# Designing a minibinder against a DUF4476 domain-containing protein

The target was a DUF4476 domain-containing protein from Cytophagales.

Target sequence: MQQITTTMMLTWVCLLSLEISGSGLQAYAQECKQPMSELVFNQHKQQLERESFEEDRMKMATTFIKQQKCMKVSQVKSVIKMLNFEDNQLAFAKLAYQFVHDPENYQEVIAIFTEAPTRKTLTRFISKRK

Starting binder sequence: NNDDNDPNDDEDVIELKKALAAAEVKVQKALSAAERKRHSSQFKMVFRKLVGMYRKNPGLDPALLVAQAEPQFREVAAQ

Computed backbone of the complex, before any changes:
């Protein structure tokens, strides 16, 4: 009776569908195929500009990228430049790498940092996350 | 706290806030991250006091308020 073999073939096809639905492992690639429009980003930038305190800018920037899950390197650089302290800038650059549309351009983010130890830290962080 | 981000602020208040924030950052750059966090409420208090003084009396010269800000932020940082 060969129906068991046919059933296993069908379950194998369903397992392939589950691998495609394994979005948790592929979320970064799929979620960041369409970065936000410049209109949406400029609205966020205006909201950031109105925050007078670094802590509030950092919280707003962090919340925004976690909700949007997709930013271009050019947009990441713009947000980093609106932060005043290198520790916050580095923390945001590390976080943003997970949500970047064009990770091949991330050397442009590294280049913002004037301190060589900071650039080395960010370079090592990125090299561990392929 | 709507006073920090009031969308009805006129351009004079917006410009004062930018200048006060720049003075605050200048002082905070000498501090560690832990020191900035420890003094965070006191820095905000000075900032809000100076903005509030201007809102209560817009005849005050913003440049004089900014000149007062840096010593007051330095006093916070010295604690």
């Amino acid at each position: 009776m060969q129906q068991i073999t046919t059933t296993m073939m069908l379950t194998w096809v369903c397992l392939l569908s589950l691998e495609i639905s394994g979005s948790g492992l592929q979320a970064y690639a799929q979620e960041c195929k369409q970065p936000m429009s410049e209109l949406v980003f400029n609205q966020h930038k205006q909201q950031l500009e109105r925050e007078s305190f670094e802590e509030d800018r950092m919280k707003m920037a962090t919340t925004f990228i976690k909700q949007q899950k997709c930013m271009k390197v050019s947009q990441v650089k713009s947000v980093i430049k609106m932060l005043n302290f290198e520790d916050n800038q580095l923390a945001f650059a590390k976080l943003a790498y997970q949500f970047v549309h064009d990770p091949e351009n991330y050397q442009e983010v590294i280049a913002i940092f004037t301190e060589a130890p900071t650039r080395k830290t960010l370079t090592r962080f990125i090299s561990k996350r392929k | 706290n709507n006073d920090d981000n009031d969308p009805n602020d006129d351009e004079d208040v917006i410009e004062l806030k930018k200048a006060l924030a720049a003075a605050e950052v200048k002082v905070q750059k000498a501090l560690s991250a832990a020191e900035r966090k420890r003094h965070s409420s006191q820095f905000k208090m000075v900032f809000r006091k100076l903005v509030g003084m201007y809102r209560k009396n817009p005849g005050l010269d913003p440049a004089l308020l900014v000149a007062q800000a840096e010593p007051q932020f330095r006093e916070v940082a010295a604690q």

All structures and binding changes described here came from computational prediction, not from measurement.

## The binder's helices and the surface around target Phe53

The first design, A33L/K44Q/F47Y, was predicted to bind far worse than the starting binder, which served as the baseline. In that baseline's second helix, Ala33 grazed target Asp87, Lys44 lay against target Phe53 and formed a salt bridge with Glu55, and Phe47 rested on target Ser52 and Phe53. The variant could not be placed reliably. Losing the salt bridge may have contributed, but the three mutations could not be judged separately.

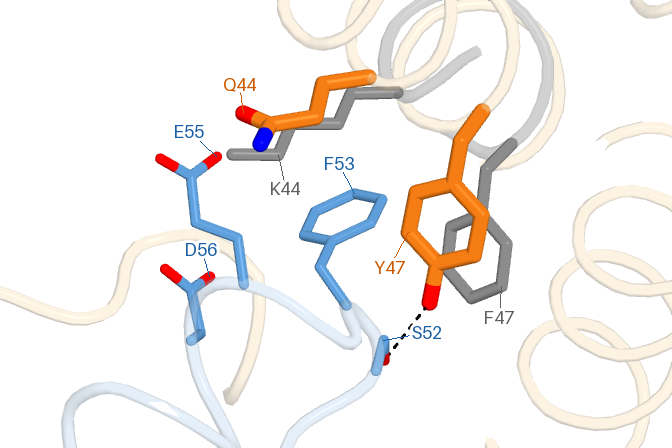
K44Q and F47Y beside target Ser52, Phe53, Glu55 and Asp56, with old side chains in gray, new ones in orange and target residues in blue. Only one of the repeated predictions is pictured each time, with dashes for its possible hydrogen bonds; the discussion ignores those that don't recur across predictions.

With N5D/S40R/F47Y, computed binding fell sharply, and again no dependable pose emerged. Binder Asn5, in the N-terminal loop, had touched target Arg50 and hydrogen-bonded to Glu51, while binder Ser40 had hydrogen-bonded to target Glu55. An aspartate could repel Glu51, and an arginine might be too long for the serine's place. The hydroxyl added at binder position 47 was also a possible cause.

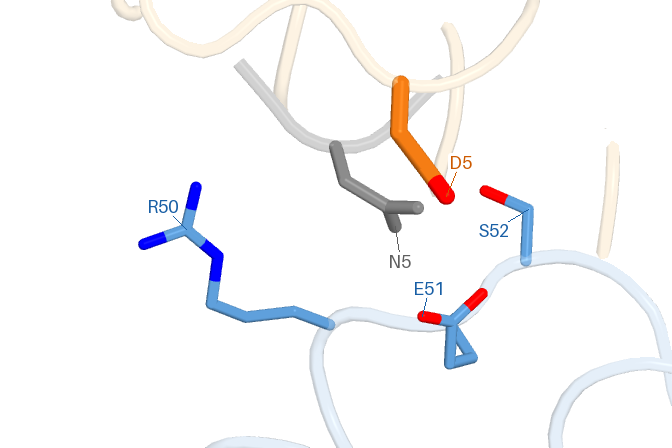
N5D with target Arg50, Glu51 and Ser52.

The single mutation K17D was predicted to diminish binding greatly. Lys17, in the binder's first helix, had only brushed target Ser52, yet its replacement left no credible pose. Because the target carries Glu51, Glu55 and Asp56 in this region, giving up a positive charge may have mattered more than that light contact suggested.

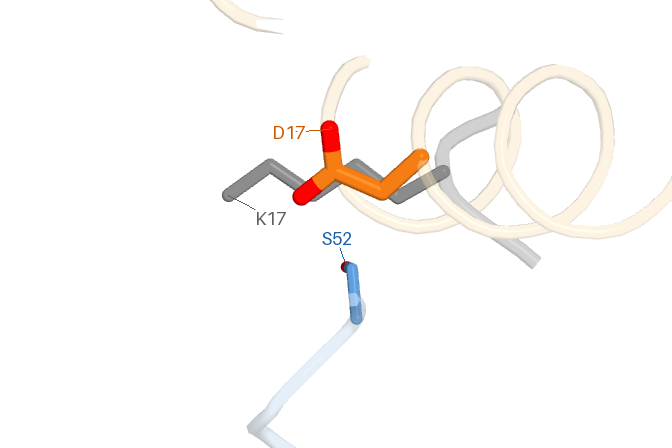
K17D with target Ser52.

The modelled interaction got weaker with F47W/R48L. Binder Trp47 kept the contact with target Ser52 but lost Phe53, and Leu48 gave up the arginine's faint touch on the same ring. Binder Lys44 switched its salt bridge from target Glu55 to Asp56, and binder Ala21 settled against Ser52. Meanwhile, the binder's loop lost both the Asp4 contact with Phe53 and the Asn5 hydrogen bond. The pair apparently disturbed the fit around Phe53.

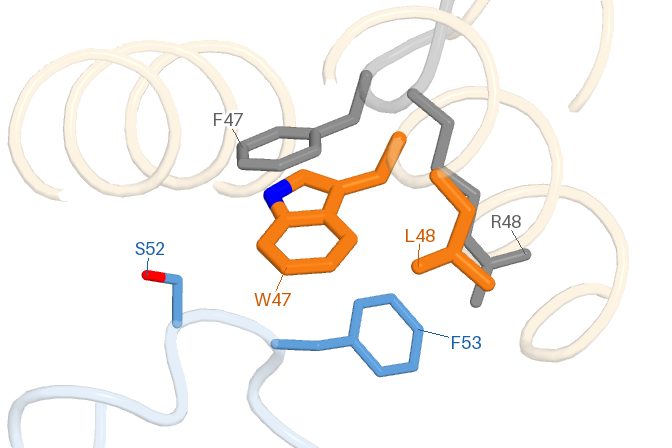
F47W and R48L with target Ser52 and Phe53.

E24Y made the binder much less likely to bind, by the model. Glu24, in its first helix, had just reached target Phe53. Aromatic rings often pack well together, but this variant had no convincing pose, perhaps because a broad, rigid side chain did not fit the space.

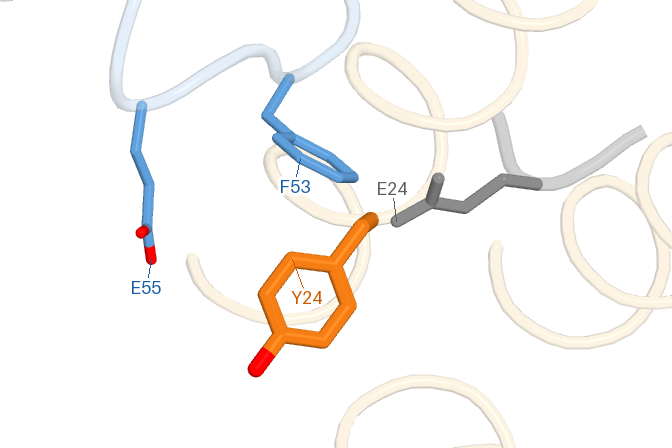
E24Y, laid onto the baseline pose, with target Phe53 and Glu55.

## The binder's loops

D4R was predicted to bind far worse. Binder Asp4 had lain against target Phe53, and with arginine there the complex could not be modelled with confidence. A positive charge might seem suited to the target's nearby acids, so the aspartate may have had another role, such as shaping its loop.

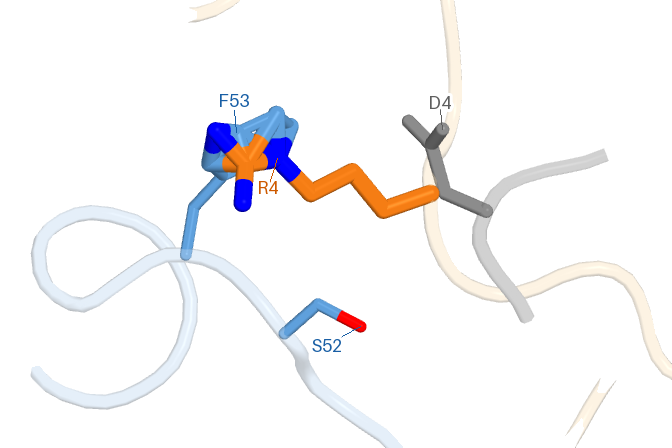
D4R with target Ser52 and Phe53.

For N5Y/A21D/R36I, computed binding went down steeply, with no settled pose. The mutations removed the binder asparagine that hydrogen-bonded to target Glu51 and put an acid where binder Ala21 had skimmed target Ser52. They also removed binder Arg36, which had packed against target Phe85 and paired with Asp87. Any of these changes could have been responsible.

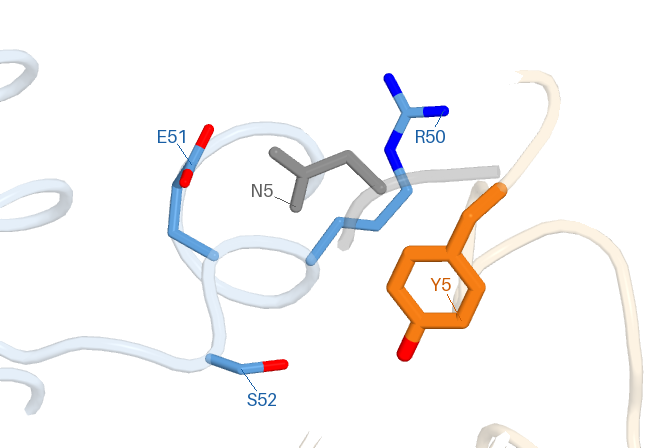
N5Y, laid onto the baseline pose, with target Arg50, Glu51 and Ser52.

P58R was predicted to boost binding and became the baseline. Neither proline nor arginine at this binder loop position made a lasting contact with the target, so the contacts did not explain the gain. A change in loop flexibility or overall charge was a possibility.

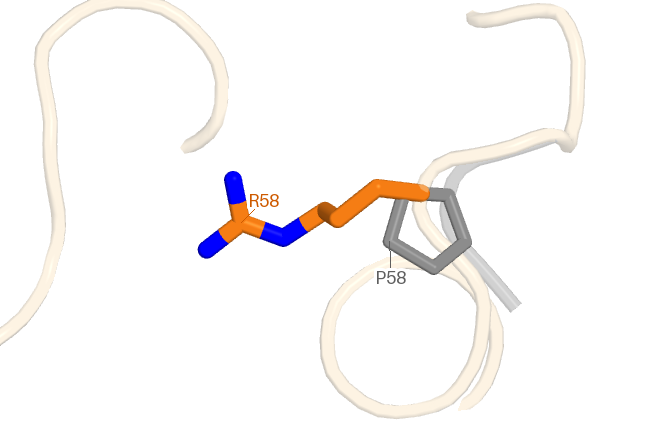
P58R, with no target residue close enough to be drawn.

The modelled interaction became much weaker with D4L. In the new baseline, binder Asp4 touched target Phe53 but also sat near the like charge of Asp56. Leucine removed that pairing and kept the ring contact, while binder Lys44 stopped packing against target Glu55. As with arginine, the result suggested that aspartate helped organize the loop in a way its direct contacts did not reveal.

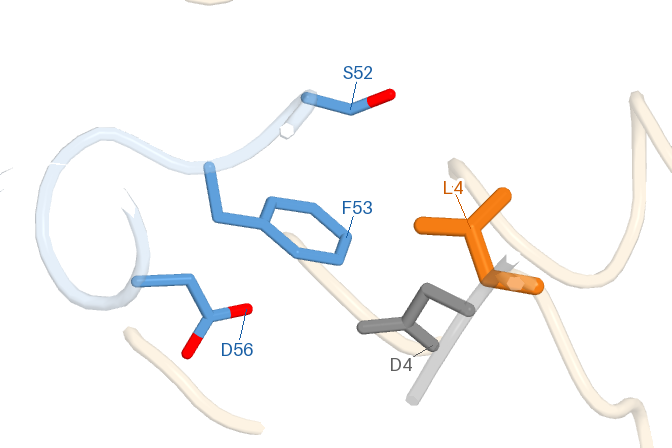
D4L with target Ser52, Phe53 and Asp56.

## The target's acidic residues and exposed rings

On its own, K44Q was predicted to diminish binding severely. The binder's glutamine still lay against target Phe53, but it offered Glu55 a neutral hydrogen bond in place of a salt bridge. Since both partners remained in reach, the positive charge was probably the important loss.

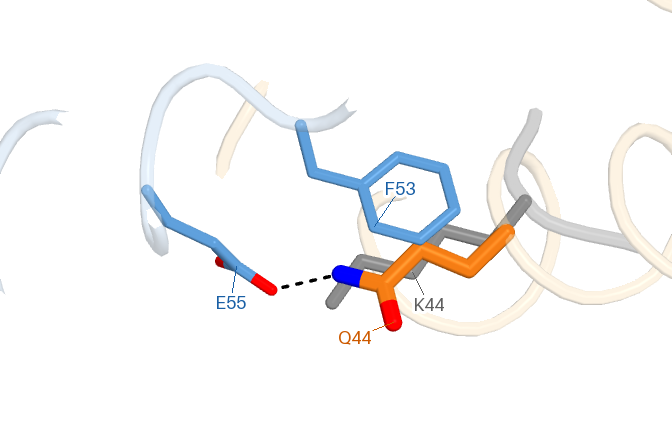
K44Q with target Phe53 and Glu55.

D4N/K29D/F47W was far less likely to bind, by the model, and gave no trustworthy pose. It altered two binder residues touching target Phe53, namely Asp4 and Phe47. It also replaced binder Lys29, whose long side chain had rested on target Phe85, with a short acid. The effect of the conservative change to asparagine was therefore unresolved.

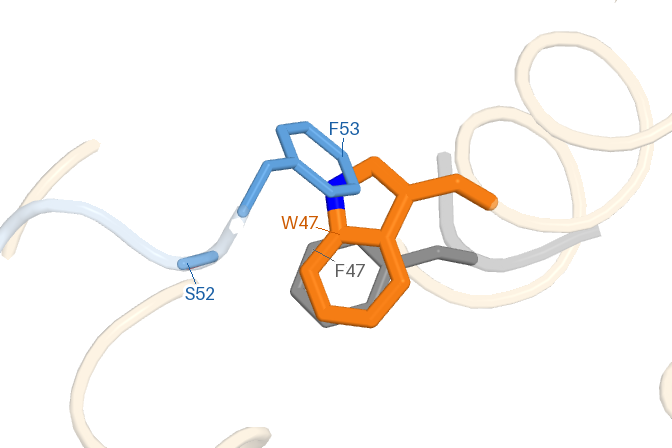
F47W, laid onto the baseline pose, with target Ser52 and Phe53.

Computed binding dropped heavily with R36Q, and the binder's position became uncertain. Its Arg36 had done two jobs, covering target Phe85 and forming a salt bridge with Asp87. Glutamine is shorter and uncharged, so it probably could not do both.

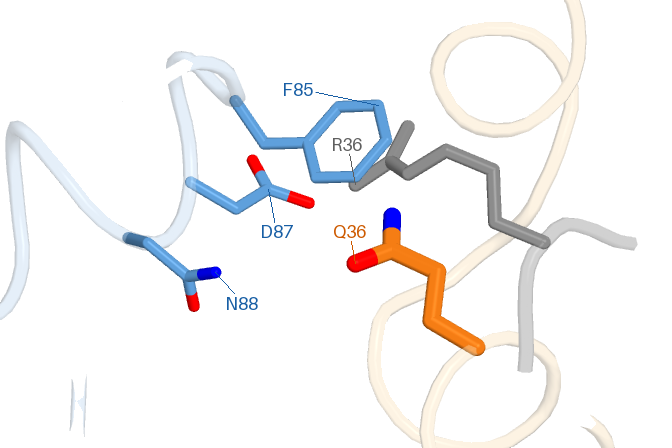
R36Q with target Phe85, Asp87 and Asn88.

E24L/K29E/K44A was predicted to bind much worse and likewise lacked a reliable pose. Binder Ala44 could not form the salt bridge to target Glu55, and binder Glu29 reversed the charge beside target Phe85. Given the K44Q result, the alanine was a plausible cause, and little could be learned about leucine at binder position 24, near target Phe53.

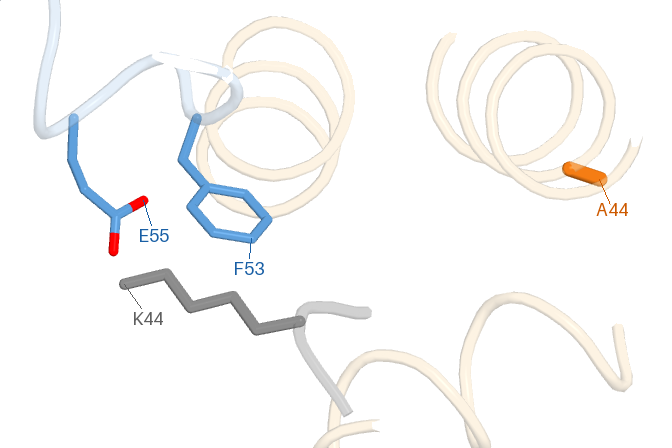
K44A, laid onto the baseline pose, with target Phe53 and Glu55.

With Q28L/F47W, the modelled interaction weakened. Binder Leu28 kept the glutamine's contact with target Phe85, while Trp47 traded target Ser52 for Asp56 and stayed on Phe53. The whole binder shifted, bringing its Lys17 and Leu20 onto Phe53 and its Ala21 onto Ser52. In exchange, binder Val25 left target Asn84, Ser40 lost its hydrogen bond to Glu55, and Lys44 left Phe53. The new packing apparently did not make up for these losses.

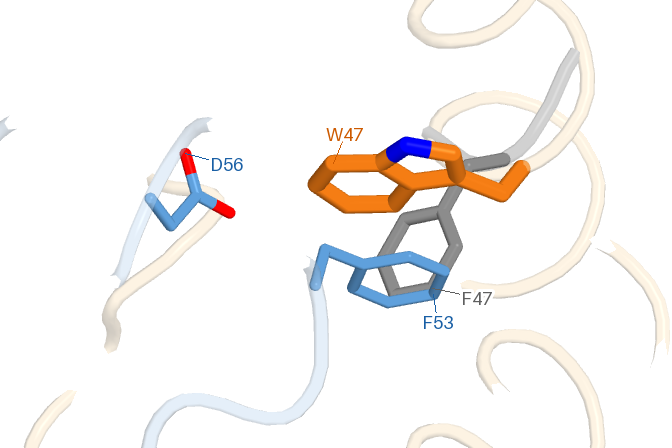
F47W, with the old binder laid onto the new pose, beside target Phe53 and Asp56.

Computed binding went up with K18R/K44R, and this design became the baseline. Binder position 18 had no steady target contact before or after. Binder Arg44 stayed against target Phe53 and formed salt bridges with both Glu55 and Asp56, where lysine had bridged only to Glu55. Arginine's broad guanidinium group suits neighboring acids and offered a likely explanation, although neither mutation was tested alone.

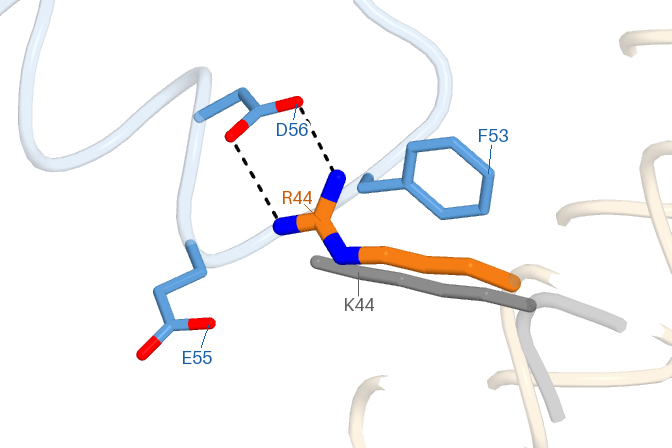
K44R with target Phe53, Glu55 and Asp56.

## The binder's first helix

K17T/K29Q was predicted to bind far worse. In the baseline, binder Lys17 lightly touched target Ser52, while Lys29 lay on target Phe85 and hydrogen-bonded to the backbone of Asn84. No clear pose survived their replacement. Removing two positive charges may have reduced attraction to the acidic target patches, consistent with K17D.

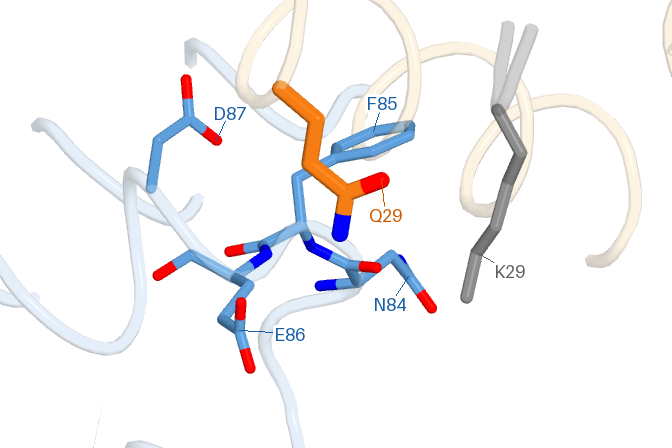
K29Q, laid onto the baseline pose, with target Asn84, Phe85, Glu86 and Asp87.

E24M/L50Y/L64A was predicted to bind better and was carried forward. Binder Met24 packed against target Phe53, as Glu24 had in this baseline. Methionine is uncharged and, unlike the tyrosine tried earlier, flexible, which may have suited a ring flanked by acids. Binder positions 50 and 64, in the second and third helices, made no steady target contact in either form but could have affected the fold. The gain could be assigned only to the set.

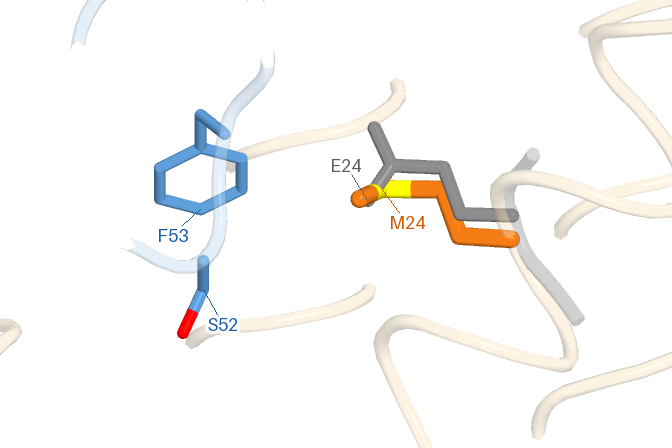
E24M with target Ser52 and Phe53.

## What the target wants from a binder

The best design combined K18R/E24M/K44R/L50Y/P58R/L64A. It had a confidently modelled interface and was predicted to bind far better than the starting binder.

Final binder sequence: NNDDNDPNDDEDVIELKRALAAAMVKVQKALSAAERKRHSSQFRMVFRKYVGMYRKNRGLDPAALVAQAEPQFREVAAQ

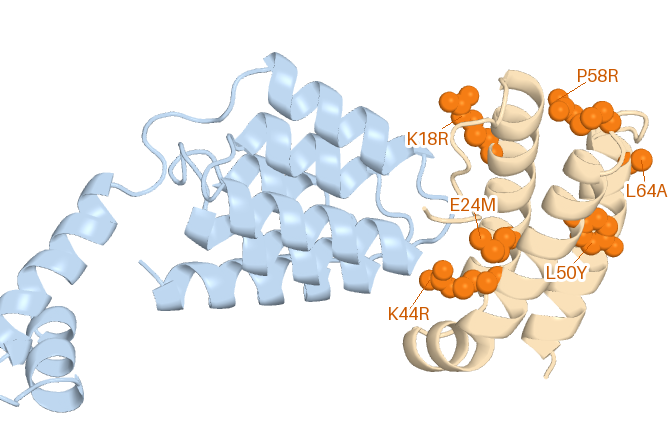
The final complex, with the target in pale blue, the binder in pale orange and side chains that differ from the start as orange spheres.

The predictions favored a binder that covered two target rings, Phe53 and Phe85, and supplied positive charge to the acids beside each. At Phe53, binder position 44 needed a long cationic side chain, and the best design used arginine to reach both Glu55 and Asp56. Binder Phe47, Met24 and Asp4 completed the packing, while Ser40 and Asn5 hydrogen-bonded to target Glu55 and Glu51, respectively. At Phe85, the predictions favored binder Arg36 for its salt bridge to target Asp87, with binder Val25, Gln28 and Lys29 also against the ring.

The model disfavored neutral replacements at binder positions 36 and 44, aspartate at 17, tyrosine at 24, and arginine or leucine at 4. Designs that replaced binder Asn5 or Lys29, or enlarged Phe47, were also predicted to bind worse, although those mutations always came with others. Overall, the predictions favored keeping long, positively charged side chains near the target's acids and avoiding extra aromatic bulk around its Phe53.